# A nanobody against a desulfoferrodoxin domain protein

The target is a desulfoferrodoxin ferrous iron-binding domain-containing protein.

Target sequence: MVTKTKQTIEACTEDIFCGVNMVEDPKQATDLEKKHLPIITAPKKVKKGECFEVTVEVGKLLKHPNEPGHFIQFIELYAGDTYLARMDFTAKTTCPVMKACVSLDHAHGKLRTFERCNLHGTWENDVDIEVIE

Starting nanobody, numbered sequentially: EVQLVESGGGLVQAGGSLRLSCAASGFTISGSWATWYRQAPGKEREWVAAIDPDGTTYYADSVKGRFTISRDNSKNTVYLQMNSLKPEDTAVYYCNVFRLEGGGVTEDYWGQGTQVTVSS

This is the structural model for those sequences.
């Protein structure tokens, strides 16, 4: 059983493919959760209009398989509700790591990421980010 | 200044053993994630073994049963005990230590690596 995001319909709590999965406490995460939690590395504070790098990695806590039958299909990145970037992966040949250069004009509060495993559904994570003048 | 310094590498005959150390200074490894990676010439970096904050250990299939990762908080050091070494274990071994706060990585540090060479 995995934690679902807000507004998940009741049927989704029993279906790993339905809705979006999350991890409330990485320190108490299961092996399944450790393999799927997309980990964000980014500055905590960024200057308005200046580019900064965001890295999202799946398998940083515990290595995720990367085989034709079991792999990470994509990573998406958002600032709040604003779409930023997406990277699609090919099994075996690409590692599930996305790096993006991002520039923000106003506060969004959070960087948010989603990743999809072909066997274990969609997973999300977020971090706070502050935009300063 | 934060540093991770790997040591304990060297030349060893196949079937032999080495113990790698990753000594941290400038921060405390208690409560961190630690991972050993390795990279052979001309190959991609390979995840080898990890130890989580609770002391649970994880291994790549290629090293399971031969390598043991551990952490000694009193010495601020992570270890990789490598037994039954094979020529294909030849690589530069890197230590990575990081922390999570909320949903993100804080304090993500890498050592410069230590060479392990296994001769047949």
């Amino acid at each position: 059983m995995v934690t679902k995001t807000k507004q998940t319909i009741e049927a989704c709590t029993e279906d790993i493919f339905c809705g979006v999965n999350m991890v409330e406490d990485p320190k108490q995460a299961t092996d399944l959760e450790k393999k799927h939690l997309p980990i964000i590395t980014a500055p905590k504070k960024v200057k308005k209009g200046e580019c900064f790098e965001v890295t999202v990695e799946v398998g940083k806590l515990l290595k995720h398989p990367n085989e034709p039958g079991h792999f990470i299909q994509f990573i998406e990145l958002y600032a709040g509700d604003t779409y930023l970037a997406r990277m699609d992966f090919t099994a075996k040949t690409t590692c599930p790591v996305m790096k993006a250069c991002v520039s923000l004009d106003h506060a969004h509060g959070k960087l948010r990421t989603f990743e999809r495993c072909n066997l274990h559904g969609t997973w999300e994570n977020d971090v706070d980010i502050e935009v300063i003048e | 200044e934060v540093q991770l310094v790997e040591s304990g590498g060297g030349l060893v005959q196949a079937g032999g053993s080495l113990r790698l150390s990753c000594a941290a200074s400038g921060f405390t490894i208690s409560g961190s994630w630690a991972t050993w990676y390795r990279q052979a010439p001309g190959k991609e970096r390979e995840w080898v073994a990890a130890i989580d904050p609770d002391g649970t250990t994880y291994y790549a299939d290629s090293v399971k049963g031969r390598f043991t990762i551990s952490r000694d908080n009193s010495k601020n050091t992570v270890y990789l005990q490598m037994n039954s070494l094979k020529p294909e274990d030849t690589a530069v071994y890197y230590c990575n230590v990081f922390r999570l706060e909320g949903g993100g990585v804080t304090e993500d540090y890498w050592g410069q690596g230590t060479q392990v060479t296994v001769s047949s």

All structures and binding effects here are computed, not measured.

## Around target Lys34, Lys44 and Lys60

In what direction, if any, would Y58L/F98I move predicted binding? Sharply downward, with no reliable pose. In the starting binder, our first template, Tyr58 hydrogen-bonds to target Lys34 and rests against Leu62, while Phe98 lies on target Lys60 and Leu61. Leucine cannot make that hydrogen bond and isoleucine lacks the broad ring, so either could be responsible.

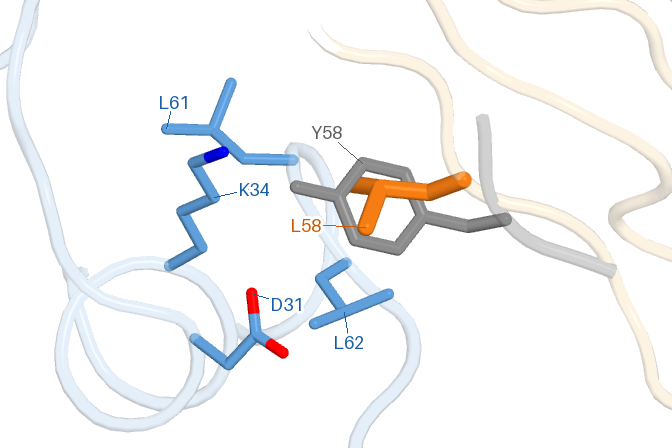
Y58L near target Lys34 and Leu62, with the old side chain gray, the new one orange and target residues blue. Each close-up shows one of several predicted models, with close polar atoms joined by dashes; the text counts only contacts that most of the models share.

Is the E101D/T106Q variant a weaker or stronger predicted partner? Stronger, it appears. Both CDR3 positions previously only grazed target Lys44; now Asp101 forms a salt bridge with it and Gln106 packs against it. Binder Val105 leaves target Lys60 but adds backbone hydrogen bonding with Ala42, suggesting a better-seated loop. This variant becomes the template.

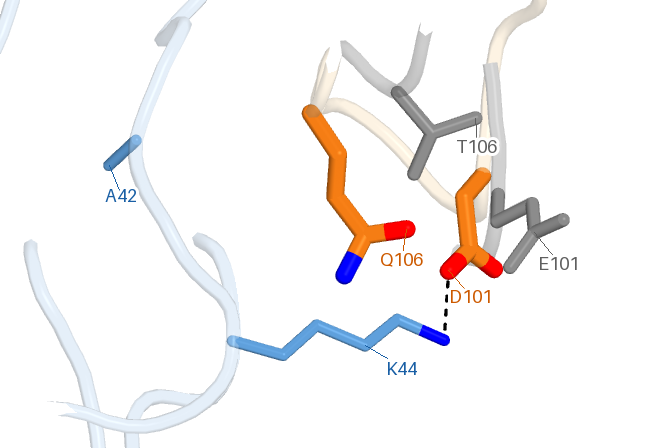
E101D/T106Q near target Ala42 and Lys44, with the old binder laid onto the new pose.

Does T35V/G104F/V105L damage the modelled interface? Yes, binding likely suffers. Binder position 35 still barely reaches target Lys60, although binder Asn96 gains a hydrogen bond to it. Phe104 adds packing on target Lys44 and Val127, and Leu105 touches Ile39, Thr41 and Lys60. But position 105 loses its backbone bonds to target Ile40 and Ala42, and binder Gln106 leaves Lys44. Backbone pairing may be worth more than the added bulk.

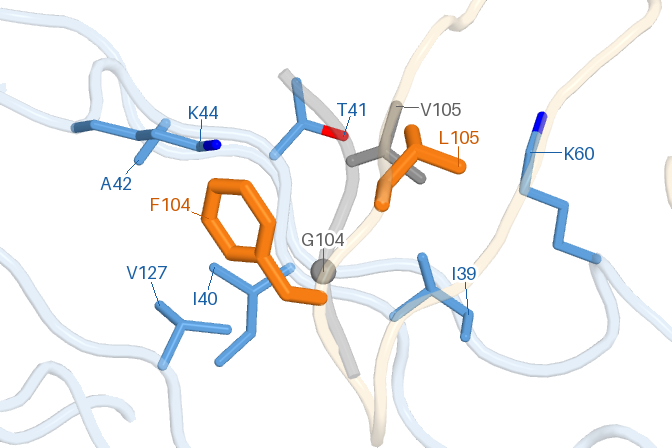
G104F/V105L among target Ile39 to Ala42, Lys44, Lys60 and Val127.

## The target surface from Pro26 to Lys34

Would D54E/Y58D/L100I tighten or loosen the predicted grip? Tighten it. Binder Asp58 replaces tyrosine's hydrogen bond to target Lys34 with a salt bridge and keeps the Leu62 contact, despite the like charge of target Asp31 nearby. Glu54 only brushes the target, and Ile100 retains Pro26 while giving up Ile39 and Leu61. Binder Trp33 shifts from target Lys34 toward Pro26 and Lys27, and binder Pro53 meets Lys27. The charge pair plausibly helps, though it is not tested alone. We carry all three mutations forward.

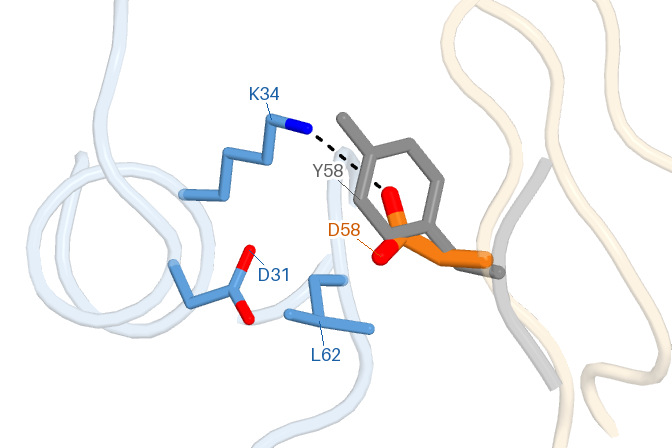
Y58D beside target Asp31, Lys34 and Leu62.

Which way would W33M/Q106F move computed binding? Far downward; the complex has no dependable pose. The template's Trp33 spans target Pro26, Lys27 and Leu61, a surface that slender methionine may cover poorly. Phe106 also puts a ring where glutamine fitted against target Lys44, so we cannot separate the causes.

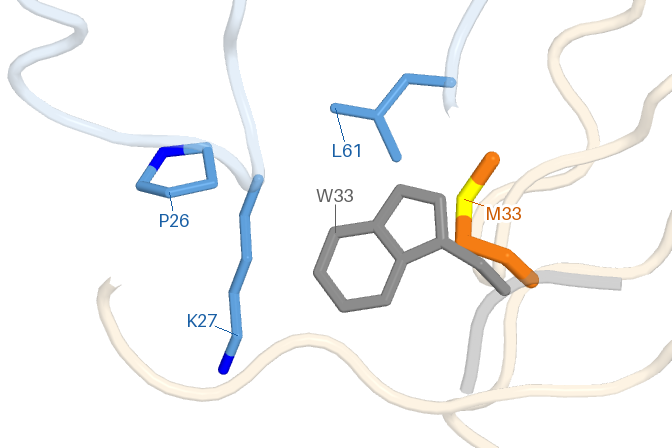
W33M beside target Pro26, Lys27 and Leu61.

## CDR3 along the target strands

Does N96R/V105S/D108S make a weaker or stronger predicted partner? Much weaker, it appears, with no credible placement. Arg96 brings positive charge near target Lys60 just as Ser108 removes a salt bridge to it. Ser105 gives up the nonpolar side chain that lay on target Ile39 and Thr41. Each could contribute.

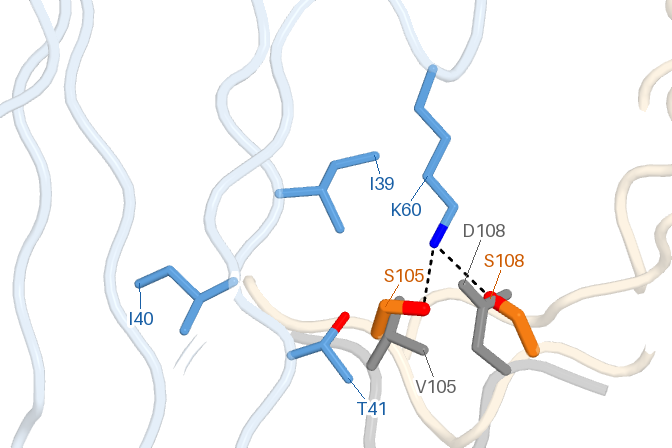
V105S/D108S near target Ile39, Ile40, Thr41 and Lys60.

Can you tell whether V105I alone harms the interface? It likely benefits binding. Isoleucine keeps valine's packing on target Ile39 and Thr41 and its backbone bonds with Ile40 and Ala42, while also reaching Lys60. Binder Trp47 and Asn96 gain hydrogen bonds to that lysine, Trp47 through the lysine's backbone. Unlike leucine, valine and isoleucine branch at the beta carbon, which favors an extended strand and may preserve the pairing. Ile105 joins the template.

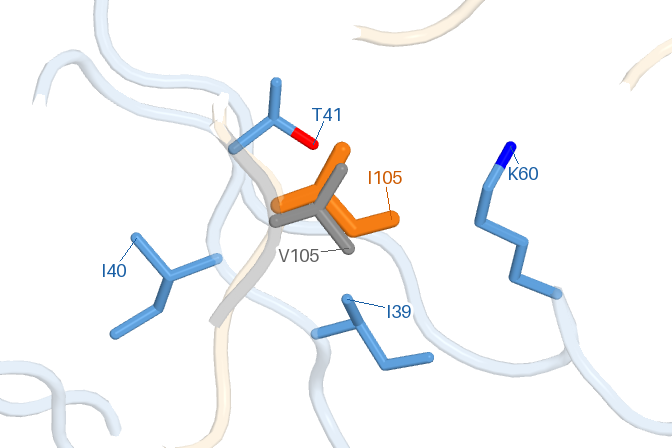
V105I against target Ile39, Ile40, Thr41 and Lys60.

Would G103Y tighten or loosen the modelled hold? Loosen it greatly, leaving no trustworthy pose. Binder Gly103 hydrogen-bonds through its backbone to target Asn125. Since this is the only mutation, the loop probably either lacks room for a large ring here or cannot keep its shape with one.

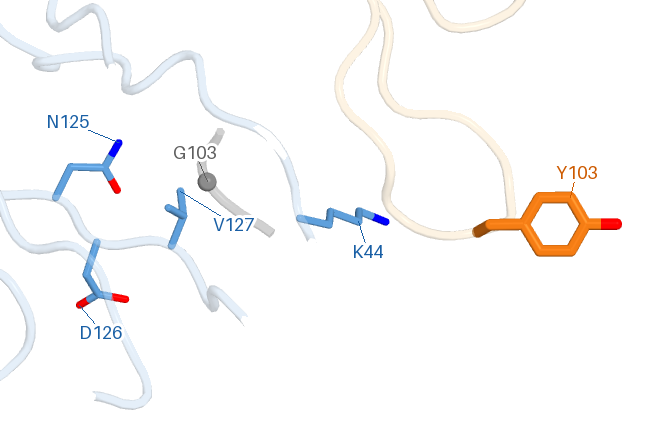
G103Y, laid onto the earlier pose, near target Lys44, Asn125, Asp126 and Val127.

Where would D101G/G102Y send predicted binding? Steeply down, and the placement becomes uncertain. Gly101 cannot make aspartate's salt bridge to target Lys44. Binder Gly102 hardly touched target Asp126 and Val127, but its flexibility may let the loop turn in a way tyrosine resists.

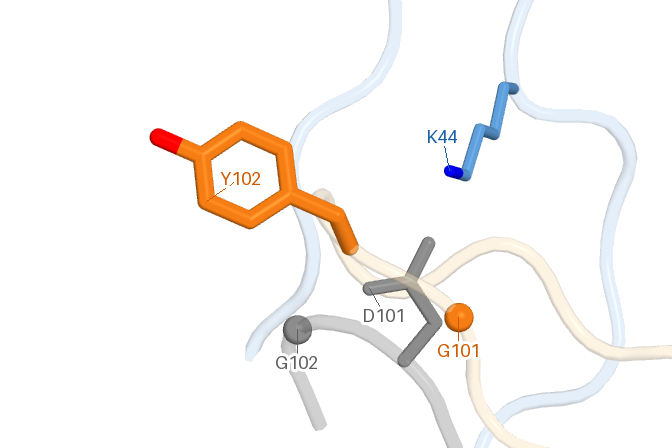
D101G/G102Y, laid onto the earlier pose, near target Lys44.

## CDR2 and CDR3 across the site

Should we expect P53M/N96W/F98N to be a weaker or stronger partner? Far weaker, with no convincing pose. In the template, Pro53 rests on target Lys27, Asn96 hydrogen-bonds to Lys60, and Phe98 covers Lys60 and Leu61. Tryptophan may crowd that lysine, while asparagine offers little of phenylalanine's nonpolar surface. Losing proline could also relax CDR2.

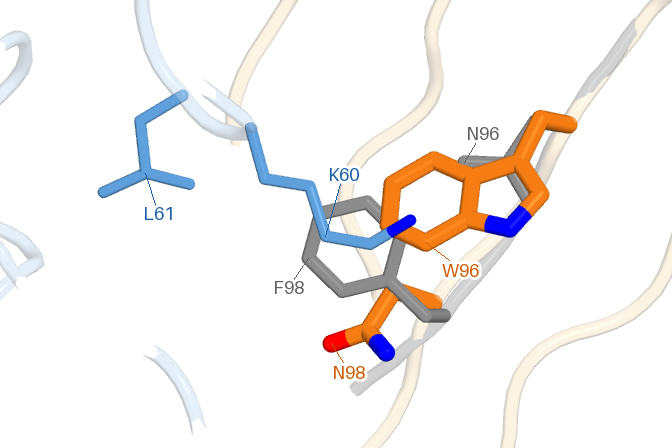
N96W/F98N, laid onto the earlier pose, beside target Lys60 and Leu61.

Would D52P/D101Y/I105Y damage the interface? Yes, predicted binding suffers severely, and no pose is reliable. Tyr101 removes the charge facing target Lys44, and Tyr105 may be too large for isoleucine's place against target Ile39, Thr41 and Lys60. Binder Asp52 only skimmed target Lys27, though proline could distort CDR2.

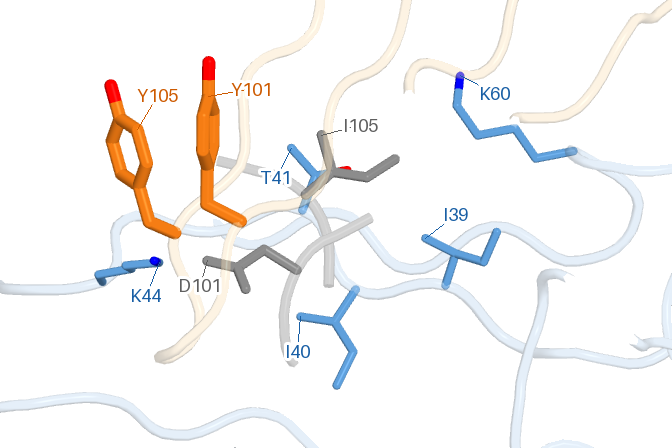
D101Y/I105Y, laid onto the earlier pose, near target Ile39 to Thr41, Lys44 and Lys60.

Does I100T/G102P tighten or loosen the computed grip? It loosens it drastically, leaving the pose unresolved. Threonine is smaller and more polar than Ile100, which in this template touches target Pro26 and Leu61. Proline restricts the backbone where Gly102 left it free. Both failed placements involving position 102 carry a second mutation, so a need for glycine remains an inference.

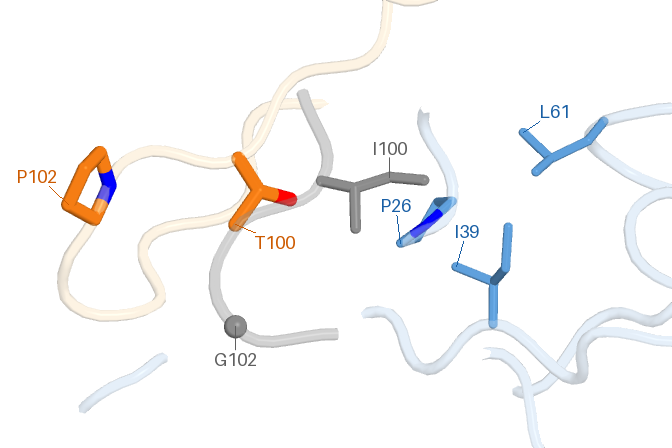
I100T/G102P, laid onto the earlier pose, near target Pro26, Ile39 and Leu61.

In what direction would D52N/N96D/R99K shift predicted binding? Upward. Binder Asp96 turns a hydrogen bond with target Lys60 into a salt bridge, joining binder Asp108 at that positive charge. Asn52 hydrogen-bonds to the backbone of target Lys27, which aspartate barely met. Position 99 has no steady contact before or after. Binder Glu54 gains a hydrogen bond to target Gln28, while Trp47 loses its bond to Lys60. The new polar pairings probably share the credit, and this becomes the template.

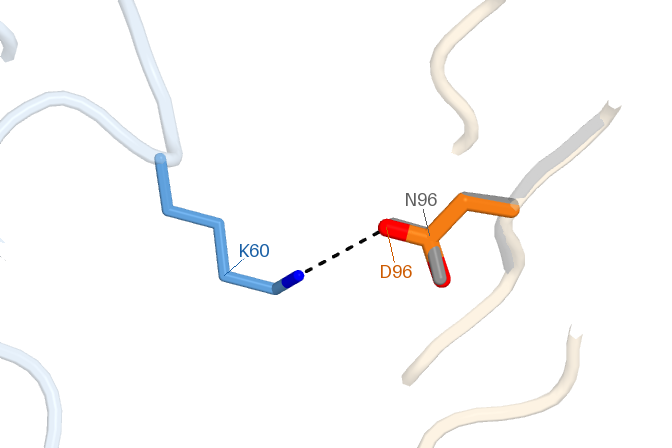
N96D beside target Lys60.

Is F98W/D101E/G103N a weaker or stronger partner in the model? Weaker, it appears. Yet Trp98 keeps target Lys60 and Leu61 and adds Ile39, Glu101 still pairs with target Lys44, and Asn103 retains the backbone bond to target Asn125. The contacts do not explain the decline.

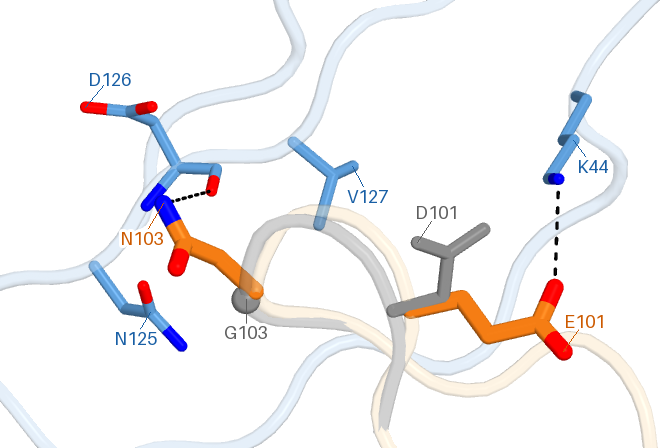
D101E/G103N near target Lys44, Asn125, Asp126 and Val127.

Would P53H/E54D/F98Q hurt the interface? Yes, binding likely suffers badly, with no believable pose. Binder Pro53 and Glu54 both lay against target Lys27, and the shorter Asp54 may miss glutamate's bond to Gln28. Aspartate was tolerated there in the starting design, however, so suspicion falls more on losing proline or Phe98's ring over target Lys60 and Leu61.

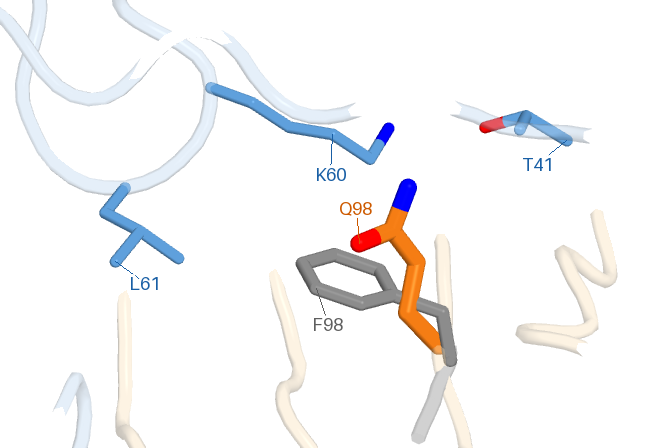
F98Q, laid onto the earlier pose, near target Thr41, Lys60 and Leu61.

## What this target wants

The best design carries D52N/D54E/Y58D/N96D/R99K/L100I/E101D/V105I/T106Q. It is predicted to bind far better than the start, with a confidently modelled interface.

Final sequence: EVQLVESGGGLVQAGGSLRLSCAASGFTISGSWATWYRQAPGKEREWVAAINPEGTTDYADSVKGRFTISRDNSKNTVYLQMNSLKPEDTAVYYCDVFKIDGGGIQEDYWGQGTQVTVSS

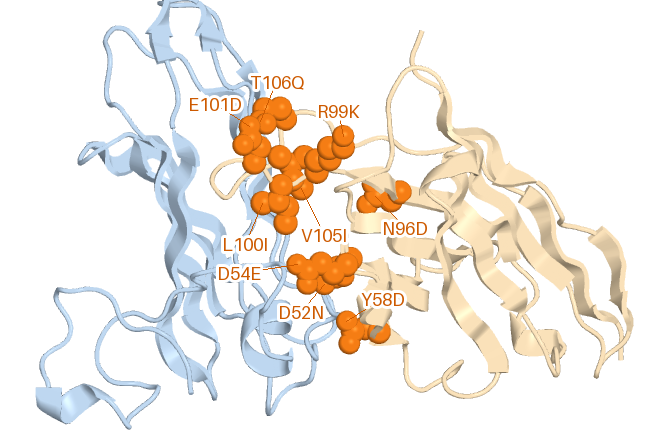
The final complex, with the target pale blue, the binder pale orange and side chains that differ from the start as orange spheres.

The predictions favor acidic binder residues facing the target's lysines: Asp58 at Lys34, Asp101 at Lys44, and Asp96 and Asp108 at Lys60. They favor a beta-branched nonpolar residue at binder position 105, preferably isoleucine, with its backbone paired to target Ile40 and Ala42.

Binder Trp33, Phe98 and Ile100 supply nonpolar cover across target Pro26, Leu61 and their neighbors, while framework Trp47 rests on target Leu62 and Lys63. Binder Asn52, Pro53 and Glu54 hold the target's Lys27 and Gln28 edge.

The predictions argue against tyrosine at binder position 103. More tentatively, because those mutations came in groups, they discourage replacing Gly102, removing the acids, trading away the rings at 33 and 98, or adding bulk at the expense of backbone pairing.